# Designing a minibinder against a Bdellovibrionota helix-turn-helix protein

A phenylalanine on a strand of the target marks one side of this site, with a methionine and a proline in a nearby loop and a helical surface beyond. The target is a DNA-binding helix-turn-helix protein from Bdellovibrionota, or possibly one domain of it, and the binder is an 88-residue minibinder.

Target sequence: MQQLLTKTIVDNLADKLKCKKKVLSSYLGVTPTTLSMNIEKPFAEVKDNKFGKRLLSLLYVVDAIGKDLSLSPDVMRHILVMPKYRTKEGMFLDVVSAIHYGEFNDEFLVEVAKAALHSLREKFDRDNTPAKNSLYHQALDA

Starting binder: MASPREILERLSPEQRERVERYLEIMGIDLDDPEAQKAVNTALIFVIIAGALTAEEYLELGADPEFLADNVEDLPPELREEVRRVLRR

The two are predicted to dock like this:
Amino acid sequence: MQQLLTKTIVDNLADKLKCKKKVLSSYLGVTPTTLSMNIEKPFAEVKDNKFGKRLLSLLYVVDAIGKDLSLSPDVMRHILVMPKYRTKEGMFLDVVSAIHYGEFNDEFLVEVAKAALHSLREKFDRDNTPAKNSLYHQALDA
Amino acid sequence: MASPREILERLSPEQRERVERYLEIMGIDLDDPEAQKAVNTALIFVIIAGALTAEEYLELGADPEFLADNVEDLPPELREEVRRVLRR
């Protein structure tokens, strides 16, 4: 069985997010040089270090939100940086900041992403509710 | 109103890192016609994260109407303070 390369995970993420590999270094909080050095290694060599753990967390979240086929790659990238999850301390977290902090399990990171998605859907609903005097409401009241 | 470059020059190192990360993630450079909107959006996210106040947003030369148009996207506890600052 062929060994899993780090490149395979990185390429999969870049494709799902429709972004350059340089953008992934920003998501992971590493330099482009660090990304380039790790991308050529078998994933088993990096999975337990900071880079590998962050890469897996990002993959987990992107796969989870990617199940929603209505989300464009641009919206997915936006969701990852929307600080909509409120902590008990009253601070607001986005997925990327939470990944960089490093104290959160992957299920919690998905909840952070869901808070951002929920916020976008509420905004969409507000912006697209017909006005009180719209033709739609006039027709309903006829 | 200050340009995207002028705003970035006025930010603290922490604030600048957050804004530059947003721009890079969204694929927007400072010469992009969308750069002003993207910087203003990133600054709103910095406000939500607690690393920038509405007064600082205005002092940076960011677009006050953009902040006003997006007040409803802020957490409820920040909205009245932002509205008060904008009325000045």

All structures and outcomes here are computed predictions of the interface, not measurements. Each candidate makes substitutions in the incumbent, the best binder so far, and is compared with it.

## 1. E77W

Binder E77, in helix 6, forms a salt bridge with target R86. The binder bearing E77W is predicted to engage the target less tightly than the incumbent does. It has no reliable placement on the target, but tryptophan cannot pair with arginine as a carboxylate does, which may explain the loss.

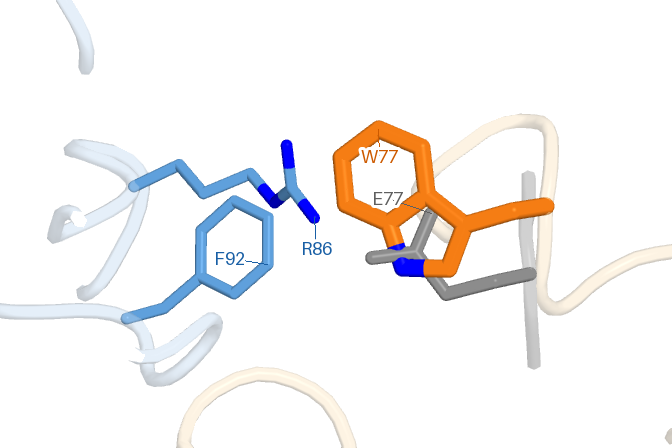
E77W near target R86 and F92, with the old side chain gray, the new one orange and target residues blue. Only one of the repeated predictions is pictured each time, with dashes for its possible hydrogen bonds; the text counts only contacts that most of the models share.

## 2. E24I and A51V

Binder E24, in helix 2, rests against target K22, while A51 lies in a loop with no consistent target contact. With E24I and A51V, the binder is expected to grip the target worse. Its position is uncertain. Both new side chains branch close to the backbone and could be awkward to fit, but neither can be singled out.

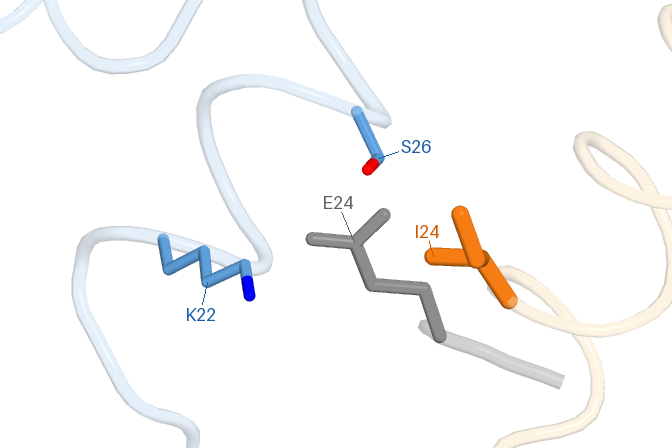
E24I, laid onto the earlier design's pose, with target K22 and S26.

## 3. Y22N

Binder Y22, in helix 2, lies against target H78 and V81. Bearing Y22N, the binder is predicted to bind less strongly. The model cannot place it with confidence. A small polar amide probably covers the nonpolar valine less well than an aromatic ring does.

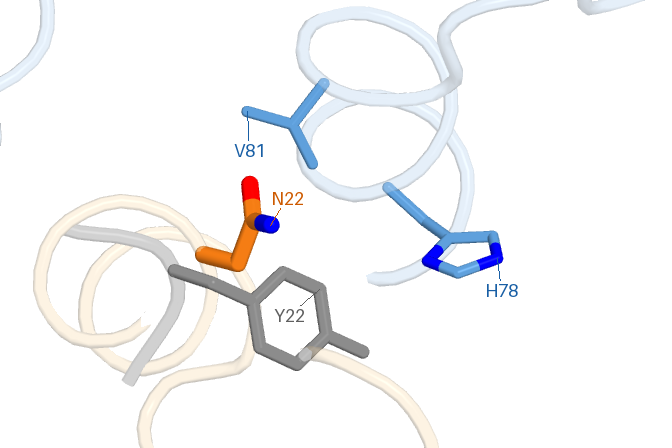
Y22N, laid onto the earlier design's pose, with target H78 and V81.

## 4. D73E and E77W

Binder D73, in helix 5, forms salt bridges with target K123 and R126 and a backbone hydrogen bond with K84. Binder E77 pairs with target R86. In the model, the D73E/E77W variant seems to bind less strongly than the incumbent. No dependable arrangement emerges. E77W is unfavorable alone, so this says little about lengthening the acid at 73.

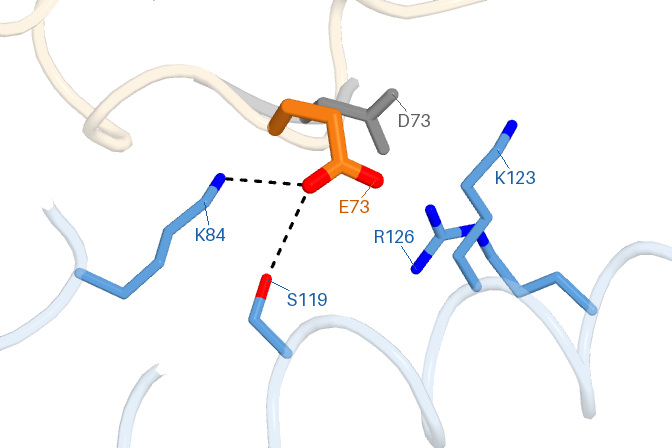
D73E with target K84, S119, K123 and R126.

## 5. R21P

Binder R21, in helix 2, only grazes target S26, V96, S97 and H100. The prediction for R21P is a binder likely looser than the incumbent. Its docking is unresolved. Proline lacks the backbone NH that a helix needs, so it may distort helix 2 and displace neighboring interface residues.

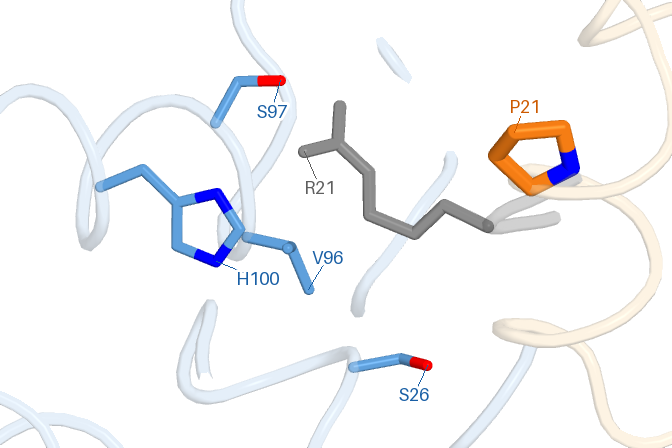
R21P with target S26, V96, S97 and H100.

## 6. D73Q

Binder D73 sits among target K84, K123 and R126, pairing its charge with the last two. The computed effect of D73Q on binding, judged against the incumbent, is a reduction. The new contacts cannot be read reliably. Glutamine is longer and neutral, and this basic patch plausibly prefers a negative charge.

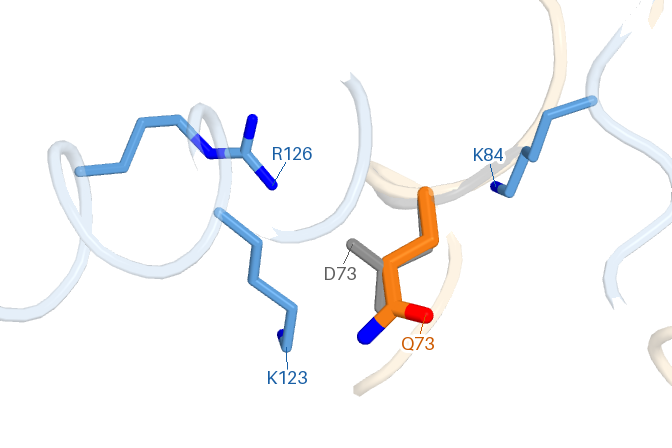
D73Q, laid onto the earlier design's pose, with target K84, K123 and R126.

## 7. E24S

Binder E24 leans on target K22. The binder bearing E24S is predicted to engage the target less tightly than the incumbent does. It finds no clear position. Serine may be too short to reach the target, and it also supports a helix less well.

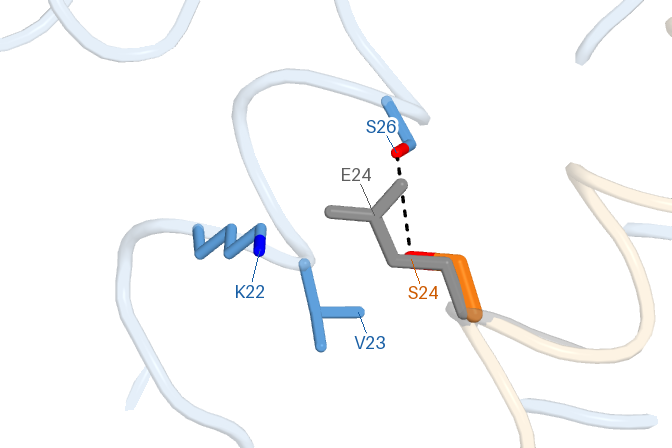
E24S with target K22, V23 and S26.

## 8. M26Q

Binder M26, in helix 2, nestles against target R77 and H78. With M26Q, the modelled binder grips the target worse. The complex is poorly defined. Glutamine has a similar length, so the likely cost is putting a polar amide where methionine offers a nonpolar surface.

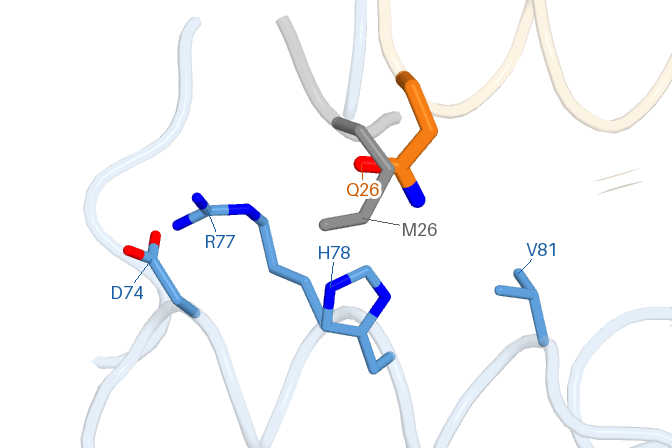
M26Q with target D74, R77, H78 and V81.

## 9. E24M and Q36P

Binder E24 touches target K22, and Q36, in helix 3, has no regular partner on the target. Bearing E24M and Q36P, the binder is predicted to bind far more strongly. M24 now lies against target V23 and S26, while P36 makes no lasting contact.

A long, flexible, nonpolar side chain plausibly suits the valine, but proline could also help by shaping helix 3, and the two effects are not separated. Both substitutions are carried forward in the new incumbent.

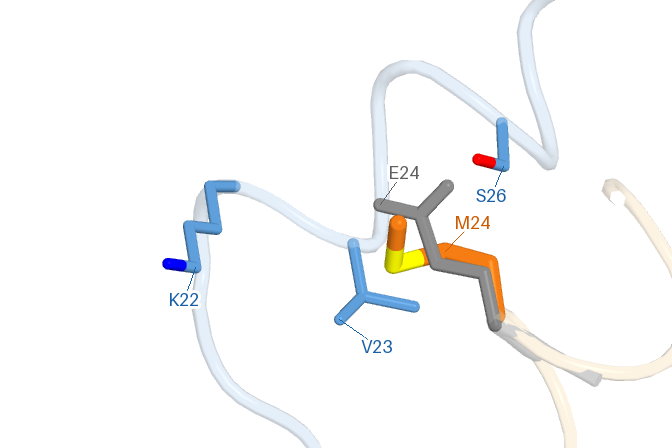
E24M with target K22, V23 and S26.

## 10. E77M

Binder E77 still forms its salt bridge with target R86. The E77M variant appears, by computation, to bind less strongly than the incumbent. M77 touches target R86 and F92, but this added nonpolar contact seems not to repay the lost charge pair. That reading also fits E77W.

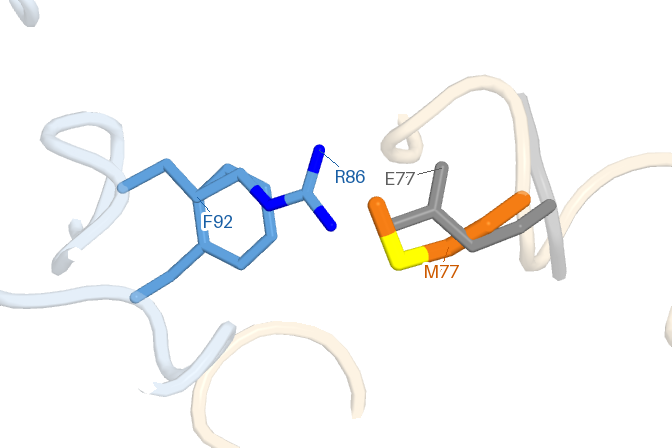
E77M with target R86 and F92.

## 11. I25F and P75S

Binder I25, in helix 2, fits against target Y27, V81 and V96, and the loop residue P75 rests on target F92. I25F with P75S is predicted to give a much looser binder than the incumbent. No trustworthy placement results. Phenylalanine may crowd the nonpolar patch, or serine may loosen the loop and uncover F92.

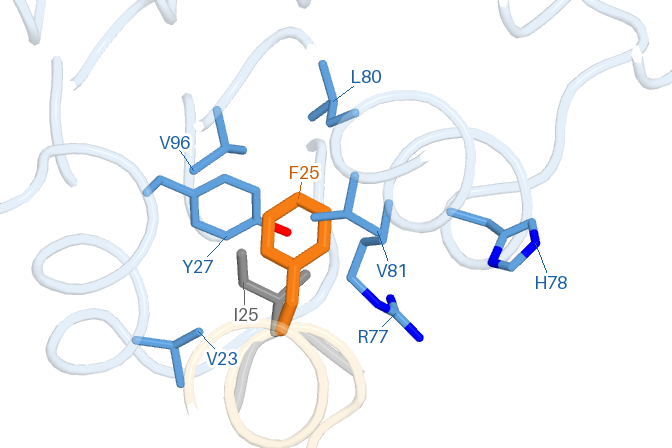
I25F, laid onto the earlier design's pose, among target residues including Y27, V81 and V96.

## 12. Y22M and M24S

Binder Y22 covers target V81, and M24 meets target V23 and S26. The predicted effect of Y22M and M24S on binding is a large reduction. The binder's orientation is uncertain. Losing the ring at 22 and shortening 24 both echo earlier unfavorable candidates, though their shares here are unknown.

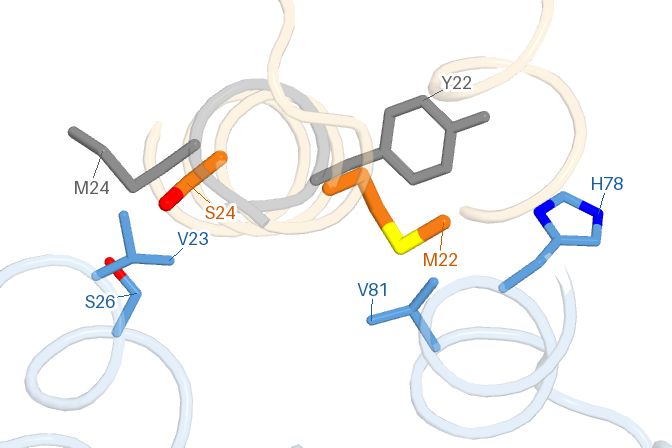
M24S and Y22M, laid onto the earlier design's pose, with target V23, S26, H78 and V81.

## 13. E72K

Binder E72, in helix 5, just brushes target R126. The binder bearing E72K is expected to engage the target far less tightly than the incumbent does. K72 lies against R126, bringing like charges together.

Contacts also shift elsewhere. Binder R21 loses its hydrogen bonds to target S97 and H100 and its packing against H100, and bonds to S26 instead. Binder R18 gains a salt bridge with target D94 and a hydrogen bond to S97. Repulsion may unsettle the whole interface, and the new bonds apparently do not compensate.

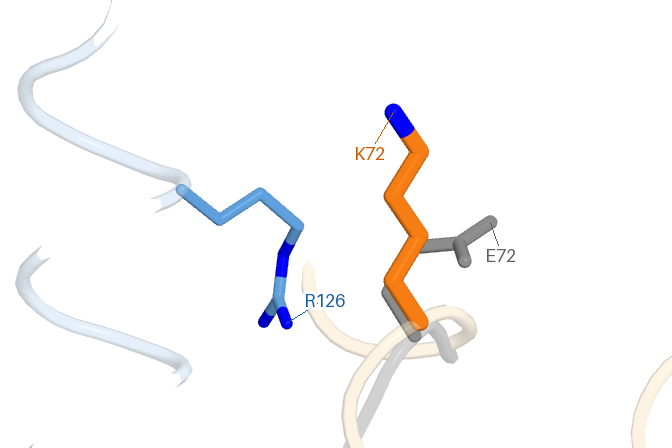
E72K with target R126.

## 14. F45Y

Binder F45, in helix 3, contacts target H78, M82 and P83. With F45Y, the binder is predicted to grip the target about the same. Y45 keeps M82 and P83 but leaves H78, and binder R18 gains a hydrogen bond to target S97. The shared aromatic ring probably does the work, with little to gain from a hydroxyl. The incumbent keeps F45.

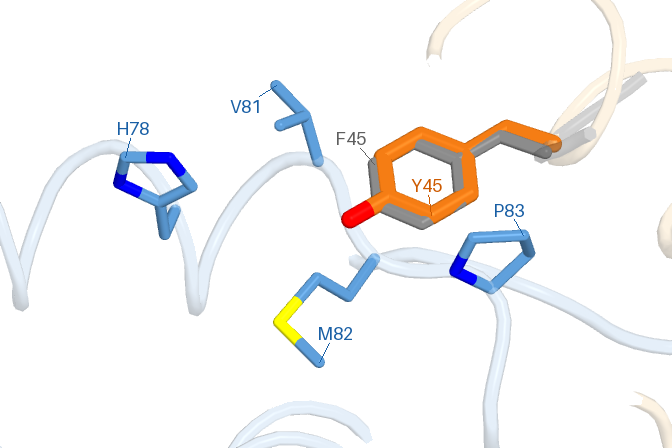
F45Y with target H78, V81, M82 and P83.

## 15. Y22H and A49S

Binder Y22 sits against target V81, while A49, in helix 3, lightly touches target P83, M91 and F92. Bearing Y22H and A49S, the binder is computed to bind far less strongly. Its contacts are too uncertain to interpret. Both substitutions add polarity beside nonpolar target surface, and either could be responsible.

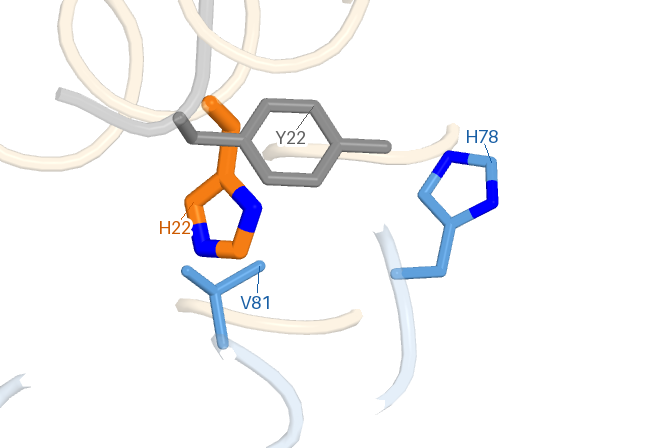
Y22H with target H78 and V81.

## 16. R21Y and I25Q

In the incumbent, binder R21 lies along target V96 and H100 and hydrogen-bonds to S97 and H100. Binder I25 contacts target Y27, V81 and V96. The R21Y/I25Q variant seems, in the prediction, to bind much less strongly. It has no well-defined seat on the target. Tyrosine may fail to reproduce arginine's bonds, and glutamine may suit the nonpolar patch poorly, but neither is tested alone.

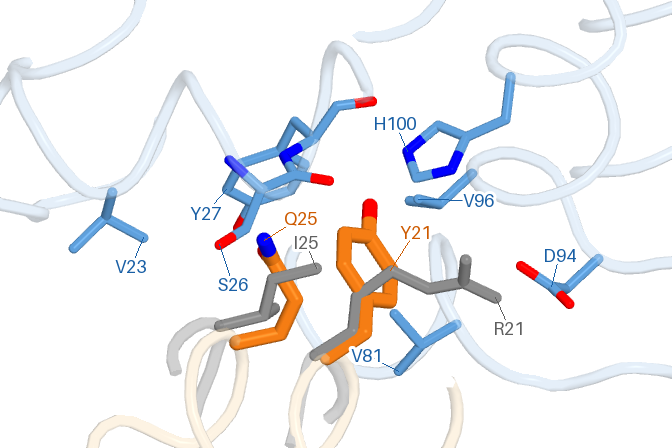
I25Q and R21Y, laid onto the earlier design's pose, near target residues including Y27, V81, V96 and H100.

## 17. I48A

Binder I48, in helix 3, presses against target P83 and F92. The prediction for I48A is a binder likely far tighter than the incumbent. A48 gives up P83 but still touches F92 and now forms a backbone-to-backbone hydrogen bond with it.

Elsewhere, binder D73 gains a salt bridge with target K84, binder P75 reaches target M91, and binder R18 bonds to target S97, while binder M26 loses target R77. Removing bulk probably lets the binder settle closer to the target's strand. I48A is carried forward in the new incumbent.

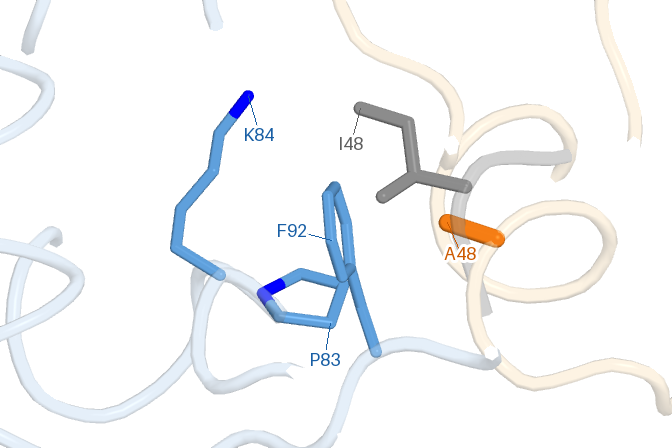
I48A with target P83, K84 and F92.

## 18. F45L

Binder F45 now spans target M82 and P83. The modelled effect of F45L on binding, judged against the incumbent, is a large reduction. L45 keeps P83 but loses M82. Since tyrosine holds both and is tolerated, this position likely needs the reach and flat face of an aromatic ring.

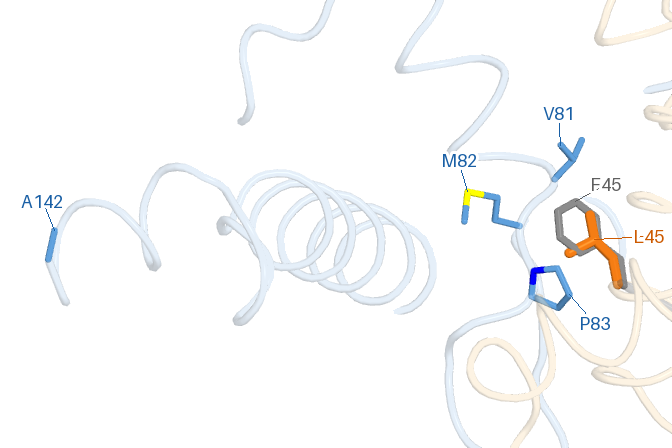
F45L with target V81, M82, P83 and A142.

## 19. K37R

Binder K37, in helix 3, makes no persistent contact with the target. The binder bearing K37R is predicted to engage the target about as tightly as the incumbent does. R37 finds no stable partner either, as might be expected of a conservative swap outside the contact surface. The incumbent keeps K37.

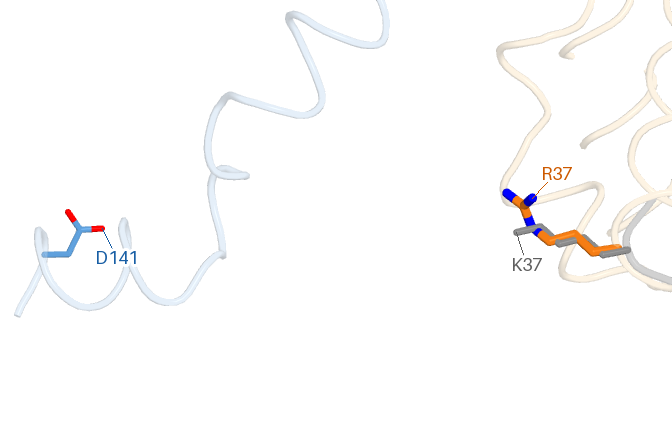
K37R with target D141.

## The resulting binder

The best design is candidate 17, which carries E24M, Q36P and I48A. It is predicted to bind far better than the starting binder, and its interface is modelled with confidence.

Final binder: MASPREILERLSPEQRERVERYLMIMGIDLDDPEAPKAVNTALIFVIAAGALTAEEYLELGADPEFLADNVEDLPPELREEVRRVLRR

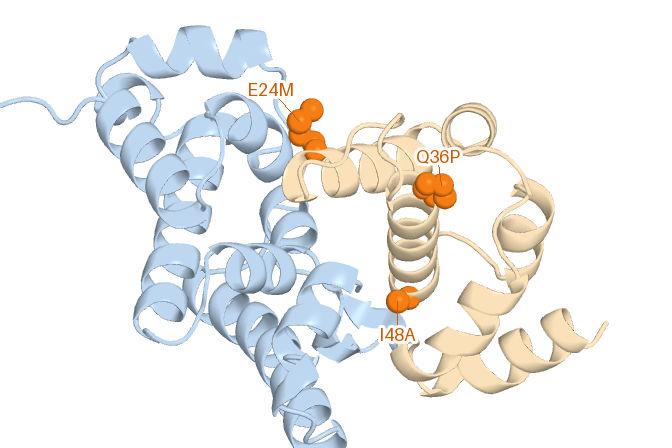
The whole final complex, with the target pale blue, the binder pale orange and side chains that differ from the start as orange spheres.

## What the target wants

Against the target's helices, the predictions favor a largely nonpolar face on binder helix 2: Y22 on V81, M24 on V23 and S26, I25 on Y27 and V81, and M26 on H78. Binder R18 and R21 add hydrogen bonds to target S97, with R21 also reaching H100. The support for M24 comes together with P36, and that for I25 comes only from paired substitutions.

On helix 3, they favor an aromatic ring at binder position 45, over target M82 and P83, and a small alanine at 48, where the backbone can meet target F92. Binder P75 and L78 cover target M91. Acids are favored at binder 73, facing target K84 and K123, and at 77, facing R86.

The predictions argue against neutralizing those acids, placing a positive charge at binder 72, putting proline at 21, or using polar replacements such as asparagine at 22 and glutamine at 26. Side-chain size is best judged position by position, since trimming is predicted to help greatly at 48 and to cost heavily at 45.